Target, a transcription regulator PadR N-terminal domain-containing protein from a Bacteroidetes bacterium: MSTKSLTGASITAVILSILQNGDSYGYDIISQVRERSGSQIEWKAGSLYPVMHRMQTNGWIEDYWLEPEGERRRRYYRITEKGRTALAQERQKWMMFHNILVGLWGDTGPVPEAS

Starting design, a 70-residue minibinder: SEEEEKFAYYVEVFRYFYVDDEDDKRKAKKIAAAAFAKIKNGLINYREAIRKLFRTFGLDEDEFDLFIDV

Folding the sequences together gives this model.
């Protein structure tokens, strides 16, 4: 699934959720999404850049440079308080969408999440 | 050209994610200028040019593969 096949709101929620769990950098964010999707979602930096840049402009994330010992210097991102508010709003929209789908799928409900 | 436009875009992306201090800026600018001339003359494509940036910055092939379509 390419980055273009998801809404910007869905992509934003994923990035903010990753950063809520800990500061991260571009390559690591891409790697986490790839790992969590069982390699079914392979984001690329070229597609990630405009989303990250917009989130930064909106004040939802902010960056800093960090050079951990024995590792290269990288641009890290962290979620801001505005970002946490934006995430809460996106989670509400996602739960609404989820509830609609569960209702349409009938009385059996969704299959339990494997992980 | 399309190659030139793609290269310019991915240089911008590269600078956003990897380029911080003045040493990095000078290094990236030098490599990008040399690579752009080669792209303009049809000697390499934009993917090869960006790969050179990765190698010069010590970034491995796994990171390059997640940066740009292979």

The site on the target included a helical stretch from Ala45 to Gln56, nearby helical residues Tyr27, Ile30 and Arg34, and a strand-and-loop region bearing Trp65, Arg72 to Arg75, and Tyr77. The binder met it mainly through helix 1, helix 4 and the adjoining loops. All structures and binding outcomes described here were computed, not measured.

## Mutant 1: D20E

The binder's loop residue Asp20 lay against target Trp65, hydrogen-bonded to it, and formed a salt bridge with target Arg73. With D20E, predicted binding was essentially unchanged, and the change was set aside. Glu20 kept the salt bridge and gave up the hydrogen bond while gaining packing on Arg73, apparently an even exchange.

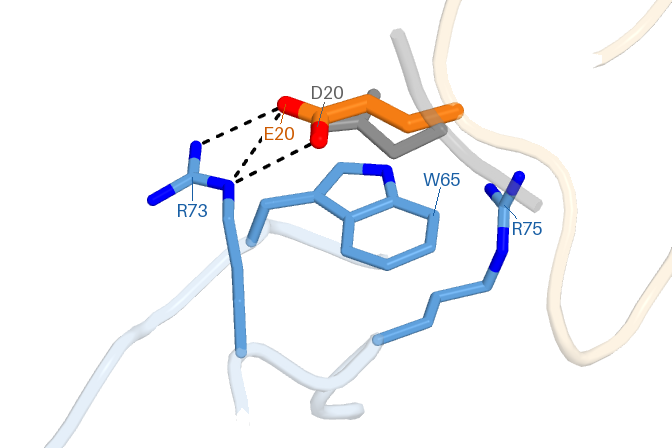
D20E beside target Trp65, Arg73 and Arg75, with the old side chain gray, the new one orange and target residues blue. Only one of the repeated predictions is pictured each time, with dashes for its possible hydrogen bonds; the text goes by what most predictions agree on, which may be fewer bonds.

## Mutant 2: D62R/E63D/L66V

In binder helix 4, Asp62 grazed target Tyr27, Glu63 rested on Tyr27 and paired with target Arg74, and Leu66 contacted target Tyr27, Ile30 and the Ala45 backbone. The mutant ranked far worse and could not be placed reliably on the target. Shorter side chains at 63 and 66 may have fallen short of their partners, though Arg62 could also have contributed.

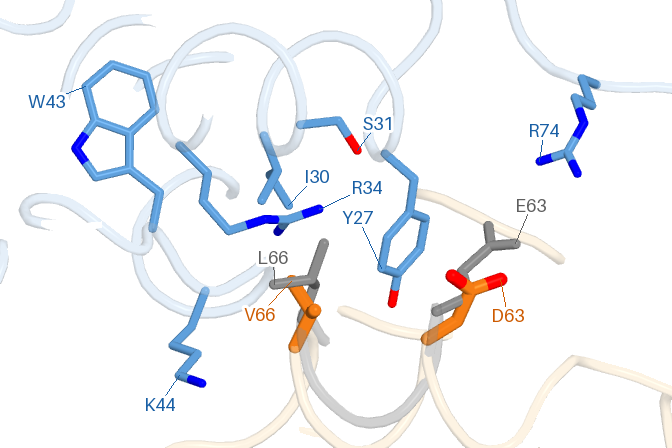
L66V and E63D, with target Tyr27, Ile30, Arg34 and Arg74 among the residues drawn.

## Mutant 3: E12I/Y18H/D69E

Binder Glu12 packed against target Tyr49 and hydrogen-bonded to it, while Tyr18 and Asp69 only brushed target Trp65 and Lys44, respectively. Predicted affinity fell sharply, and no dependable pose emerged. Isoleucine could not have made Glu12's hydrogen bond, but the three effects were inseparable.

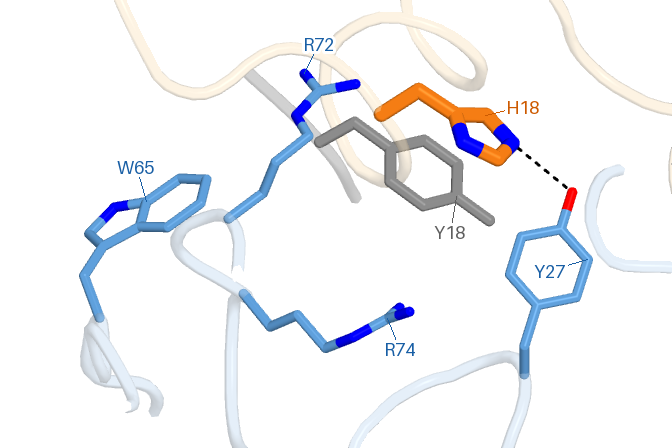
Y18H with target Tyr27, Trp65, Arg72 and Arg74.

## Mutant 4: I68W

Ile68, in the binder's terminal loop, made only glancing contact with target Lys44. The tryptophan mutant was less likely to bind, by the model, and its placement was uncertain. So marginal a contact did not explain the loss; the large ring may have disturbed the loop.

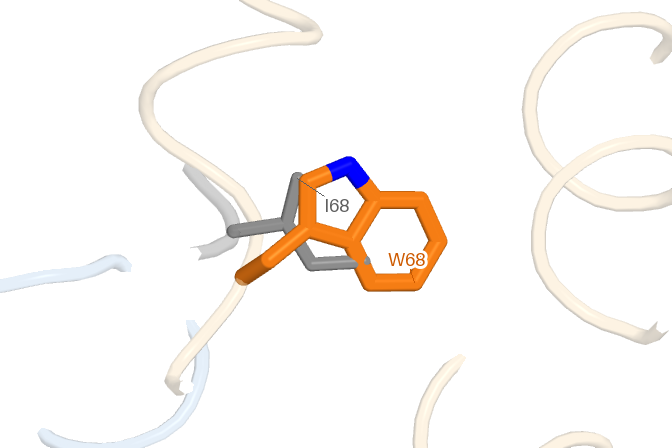
I68W, with no target residue close enough to draw.

## Mutant 5: E63L/D65R

Binder Glu63 formed the salt bridge to target Arg74, and binder Asp65 made a backbone hydrogen bond to target Lys44. Changing both weakened predicted binding. Leu63 still packed on target Tyr27 but lacked the salt bridge, while Arg65 kept the backbone bond. Binder contacts with target Arg72 and Ile30 also lapsed, although binder Tyr16 gained some packing. Removing negative charge beside a basic surface was a plausible cause.

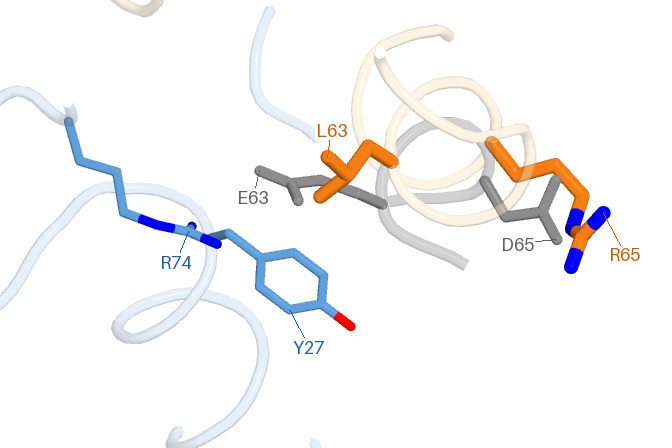
E63L and D65R with target Tyr27 and Arg74.

## Mutant 6: E12F/D20V/D69W

Binder Glu12 had bonded to target Tyr49, Asp20 to target Trp65 and Arg73, and Asp69 had skimmed target Lys44. This mutant ranked far below the working design, without a trustworthy pose. Three acids had become hydrophobic residues, which probably suited these partly polar surroundings poorly.

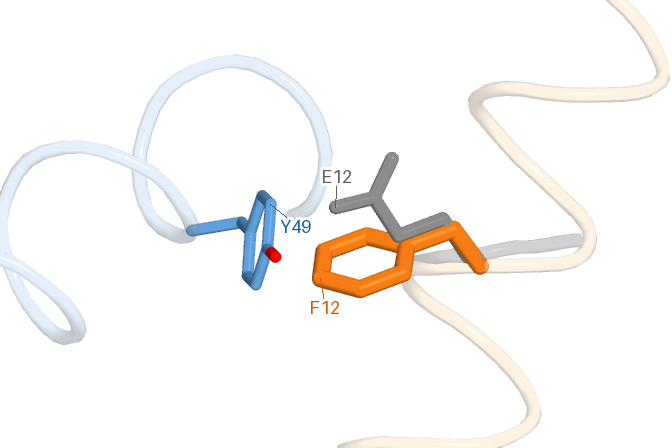
E12F beside target Tyr49, with the mutant laid onto the earlier design's pose.

## Mutant 7: D65E

Binder Asp65, in helix 4, reached target Lys44 through a backbone hydrogen bond. Predicted affinity stayed about level with glutamate, and the working design was retained. The bond persisted, as might be expected of a contact that did not depend on side-chain length.

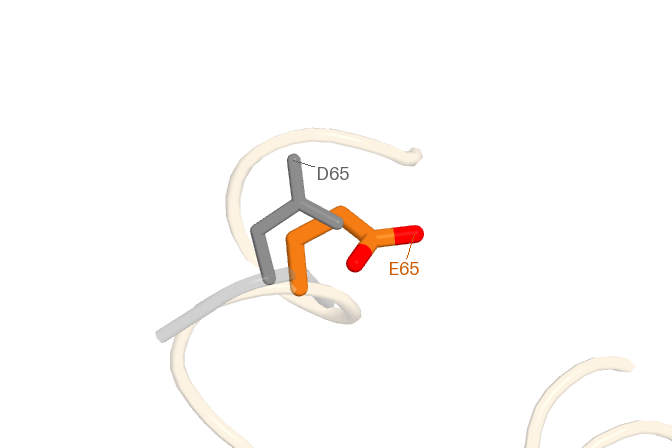
D65E, with no target residue near enough to show.

## Mutant 8: Y9V/F17Q/D20W

Binder Tyr9 lay on target Gly46 and Tyr49, hydrogen-bonding to the Gly46 backbone. Phe17 sat among target Gly26, Ala45, Leu48, Tyr49 and Tyr77, and Asp20 met target Trp65 and Arg73. Predicted binding was much weaker, and the model settled on no convincing arrangement. Losing two aromatic rings, one from a largely hydrophobic pocket, likely mattered, although no change was isolated.

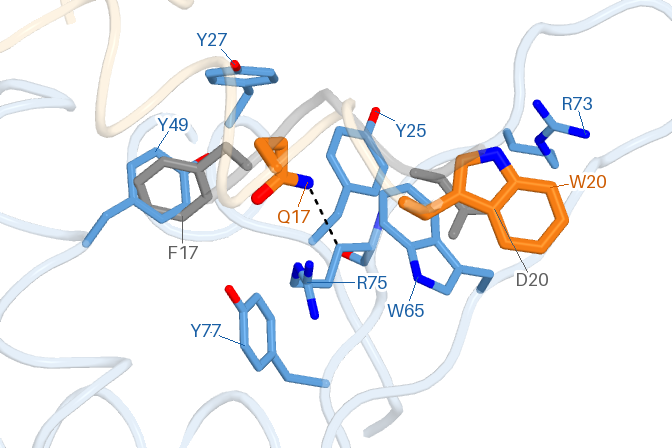
F17Q and D20W, with target residues including Tyr49, Trp65, Arg73 and Tyr77.

## Mutant 9: D20E/V70N

Binder Asp20 contacted target Trp65 and Arg73, whereas the terminal Val70 had no consistent partner. The pair ranked better, and this mutant became the working design. Glu20 packed on both target residues and kept the salt bridge, and Asn70 just reached target Lys44. Because D20E alone had been neutral, the gain probably came from V70N or the combination, though the faint new contact hardly explained it.

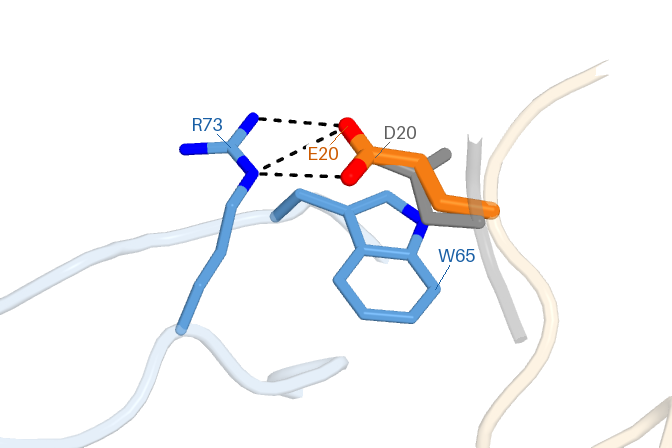
D20E with target Trp65 and Arg73.

## Mutant 10: F17V/G58Q

Binder Phe17 filled its pocket, now also touching target Met52, and the loop residue Gly58 made a backbone hydrogen bond to target Arg72. By the model, the mutant was far less likely to bind, and it had no reliable pose. Valine may have left the pocket underfilled, or the loop may have needed glycine's flexibility.

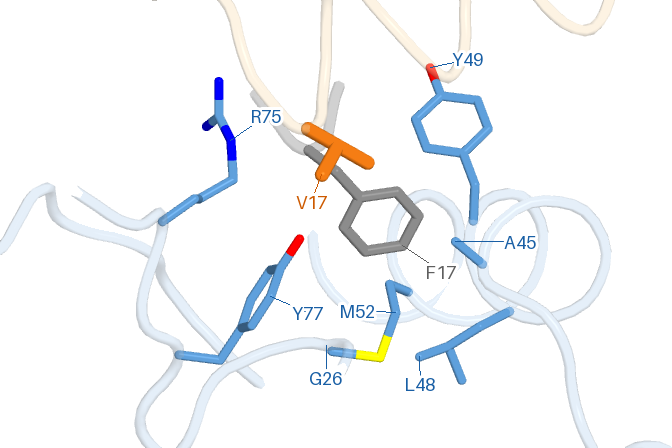
F17V amid target Gly26, Ala45, Leu48, Tyr49, Met52, Arg75 and Tyr77.

## Mutant 11: Y9H/L59Q

Binder Tyr9 spanned target Gly46 and Tyr49, and Leu59 leaned on target Arg72. A large drop in predicted affinity followed. Gln59 still packed on Arg72, but His9 scarcely reached Gly46, and binder Glu12 lost its hold on Tyr49. The contacts pointed toward histidine being too short to replace tyrosine, without clearing L59Q.

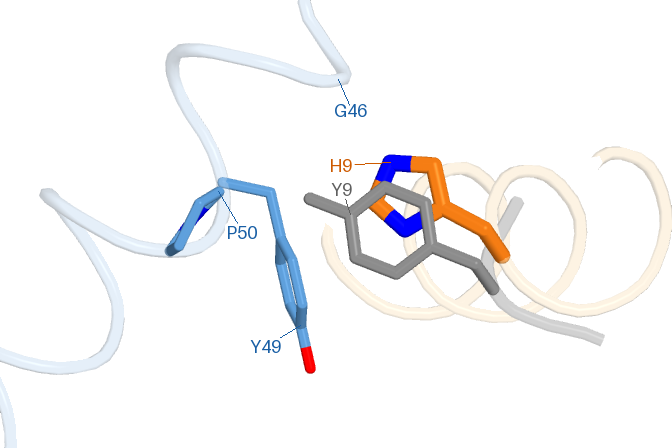
Y9H with target Gly46, Tyr49 and Pro50.

## Mutant 12: L43K

Leu43 occupied a binder loop and had no lasting contact with the target. Lysine there gave stronger predicted binding and was carried into the working design. Lys43 made no steady contact either, so the interface offered no explanation. A polar side chain may simply have suited this part of the binder better.

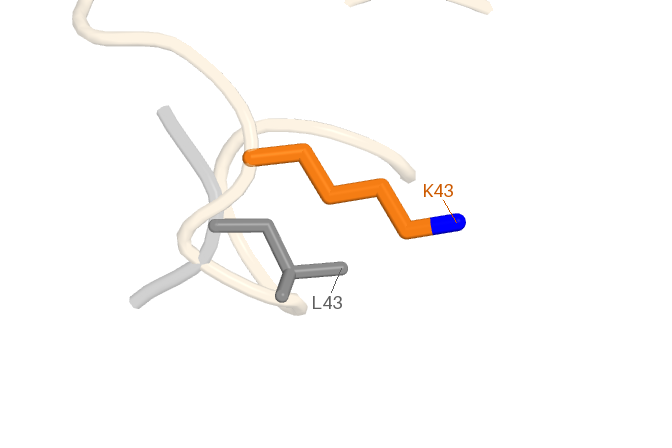
L43K, with no target residue within drawing range.

## Mutant 13: E12K/D62R

Binder Glu12 packed on and hydrogen-bonded to target Tyr49, while Asp62 lay at the edge of target Tyr27. The double charge reversal ranked worse. Lys12 kept the packing without the hydrogen bond, and Arg62 had no stable partner. The lost bond or the added positive charge near the target's arginines could have been responsible.

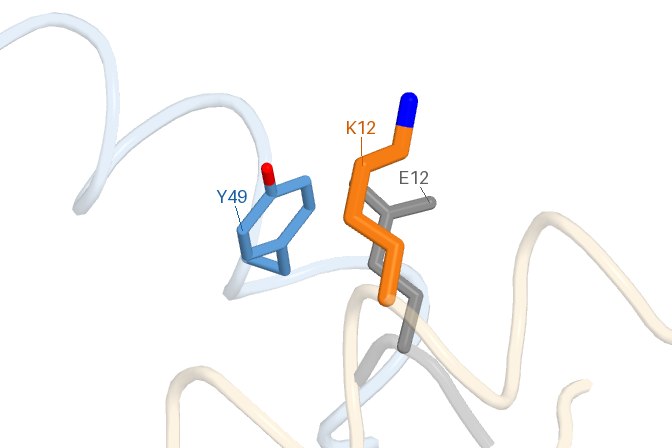
E12K beside target Tyr49.

## Mutant 14: Y9R/F17A

Binder Tyr9 covered target Gly46 and Tyr49, and Phe17 occupied the pocket around target Leu48. Predicted binding weakened greatly, leaving no credible pose. Alanine probably left the pocket nearly empty, and arginine may have been a poor substitute for a ring lying against the target helix.

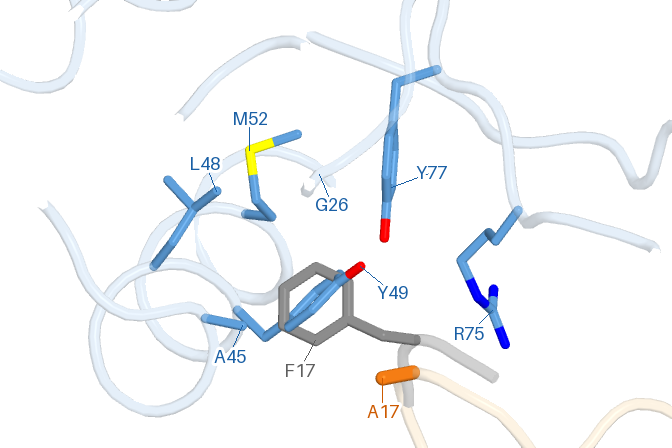
F17A with target Gly26, Ala45, Leu48, Tyr49, Met52, Arg75 and Tyr77.

## Mutant 15: A35L

Ala35, in binder helix 2, made no regular contact with the target. The leucine mutant ranked far worse. Leu35 also stayed off the interface, but binder Asp69 lost a hydrogen bond to the target Ser47 backbone, while Tyr16 gained packing on target Gln56. These small shifts did not account for the result; leucine may have crowded the binder's own fold.

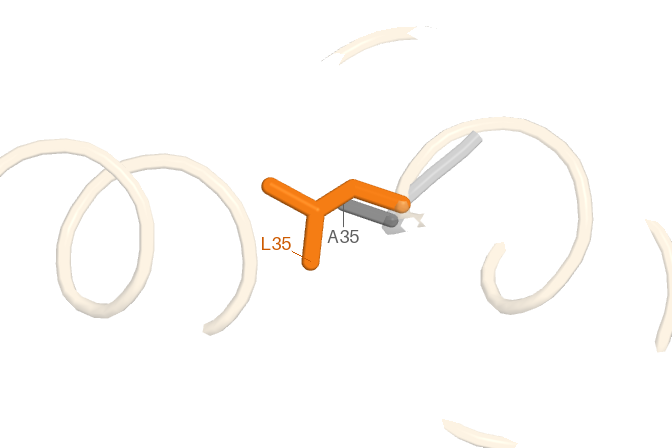
A35L, with no target residue close enough to appear.

## Mutant 16: E12K/D60P/L66D

Binder Glu12 engaged target Tyr49, Asp60 had no steady partner, and Leu66 packed on target Tyr27 and Ile30 while bonding backbone to backbone with target Ala45. Predicted affinity was higher, and all three changes entered the working design.

Asp66 preserved leucine's contacts and added salt bridges to target Arg34 and Lys44. Lys12 packed on Tyr49 without a hydrogen bond, Pro60 brushed target Arg72, and the backbone bond to Arg72 passed from binder Phe57 to Gly58. An acid between two basic residues offered an attractive explanation, but proline might also have stiffened the loop, and none of the changes was tested alone.

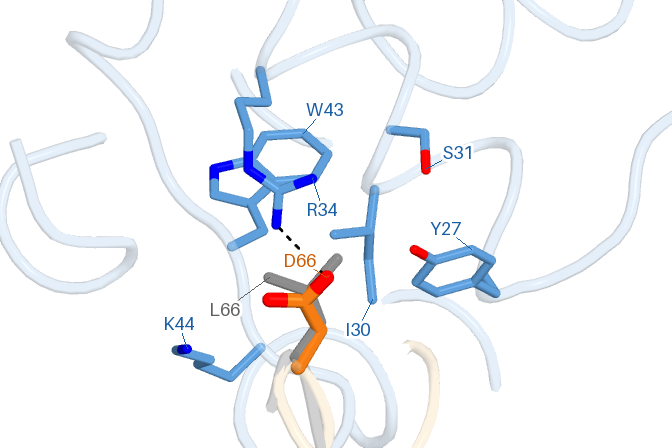
L66D with target Tyr27, Ile30, Ser31, Arg34, Trp43 and Lys44.

## Mutant 17: V13F/E20Y

Binder Val13 nestled against target Ala45, Gly46 and Tyr49, and Glu20 contacted target Trp65 and Arg73. With both changes, the design was much less likely to bind, by the model. The new rings touched the same residues, but the Arg73 salt bridge disappeared and binder Tyr9 lost its contacts with Gly46 and Tyr49. Phe13 may have been too bulky to let helix 1 sit closely.

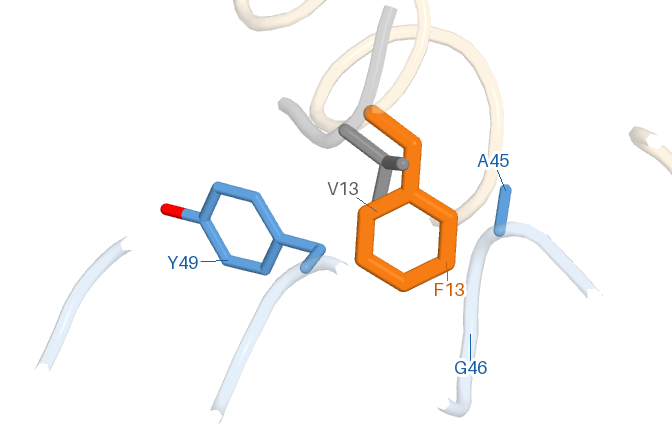
V13F with target Ala45, Gly46 and Tyr49.

## Mutant 18: E63K

Binder Glu63 rested on target Tyr27 and paired with target Arg74. This single change made predicted binding far weaker. Lys63 kept the packing but put a positive charge beside Arg74. Binder Asp66 also lost its salt bridge to target Lys44, and Asp69 lost contacts with target Gly46 and Ser47. Replacing attraction with repulsion probably unsettled the binder's whole C-terminal segment.

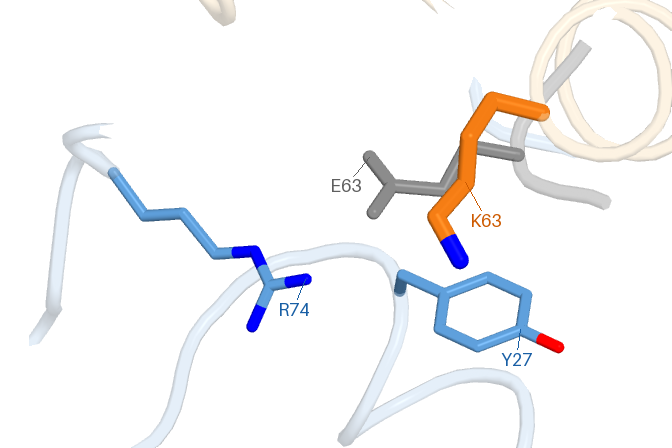
E63K with target Tyr27 and Arg74.

## Mutant 19: E20R

Binder Glu20 packed on target Trp65 and Arg73 and formed a salt bridge with the latter. The arginine mutant ranked about the same and was not adopted. Arg20 kept the packing despite the like charge, while binder Asp24 took over the salt bridge, which probably compensated. Binder Pro60 also gained packing on target Arg72, and Asp69 lost packing on target Ser47.

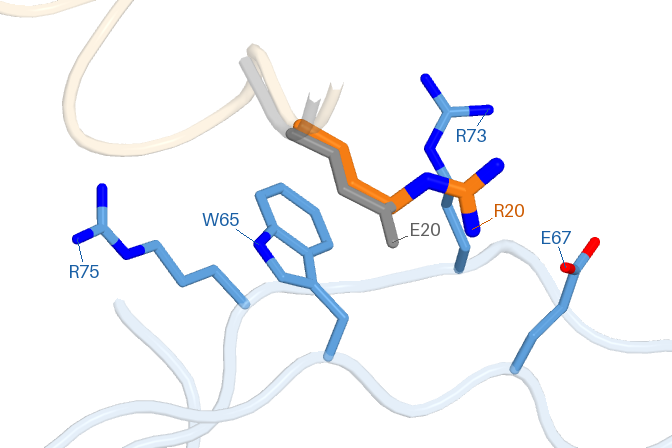
E20R with target Trp65, Glu67, Arg73 and Arg75.

## The final design

The best design was mutant 16, which carried E12K/D20E/L43K/D60P/L66D/V70N. It ranked far better than the start, and its interface was predicted with confidence.

Final sequence: SEEEEKFAYYVKVFRYFYVEDEDDKRKAKKIAAAAFAKIKNGKINYREAIRKLFRTFGLPEDEFDDFIDN

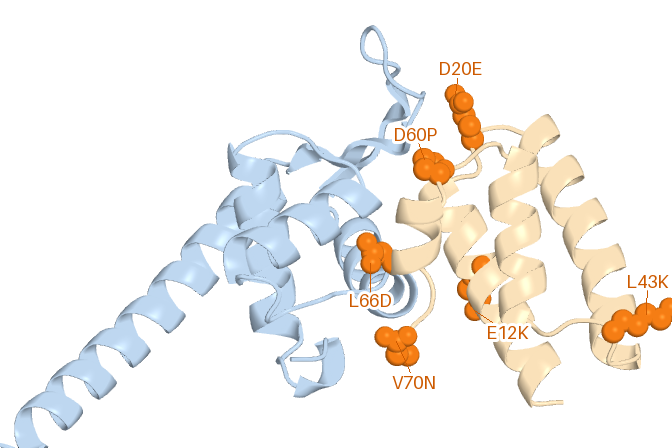
The final complex, with the target pale blue, the binder pale orange and side chains that differ from the start shown as orange spheres.

## What the target wanted from a binder

The predictions favored a closely fitting, aromatic face on binder helix 1: Tyr9 over target Gly46 and Tyr49, a compact Val13 beside it, and Phe17 in the pocket around target Leu48. Every mutant altering these positions ranked far worse, though each carried other changes too. Binder Tyr16, never varied, added packing on target Tyr49, Met52, His53 and Tyr77 and a hydrogen bond to Gln56.

Toward the binder's C-terminus, the predictions favored acids facing the target's basic residues. The evidence was clearest for Glu63 opposite target Arg74, and suggestive for Asp66 between target Arg34 and Lys44. Backbone bonds from binder residues 65 to 67 to target Lys44, Ala45 and Gly46 completed this patch, along with Asp69 bonding to target Ser47. Binder position 20 was more permissive, accepting aspartate, glutamate or arginine, with an acid available to target Arg73 in each case.

By the model, the things to avoid were a positive charge at binder position 63, leucine at 35, tryptophan at 68 and, less certainly, loss of the rings at 9 and 17 or added bulk at 13. The favorable Lys43 and unfavorable Leu35 showed that residues away from the interface could also shift predicted binding.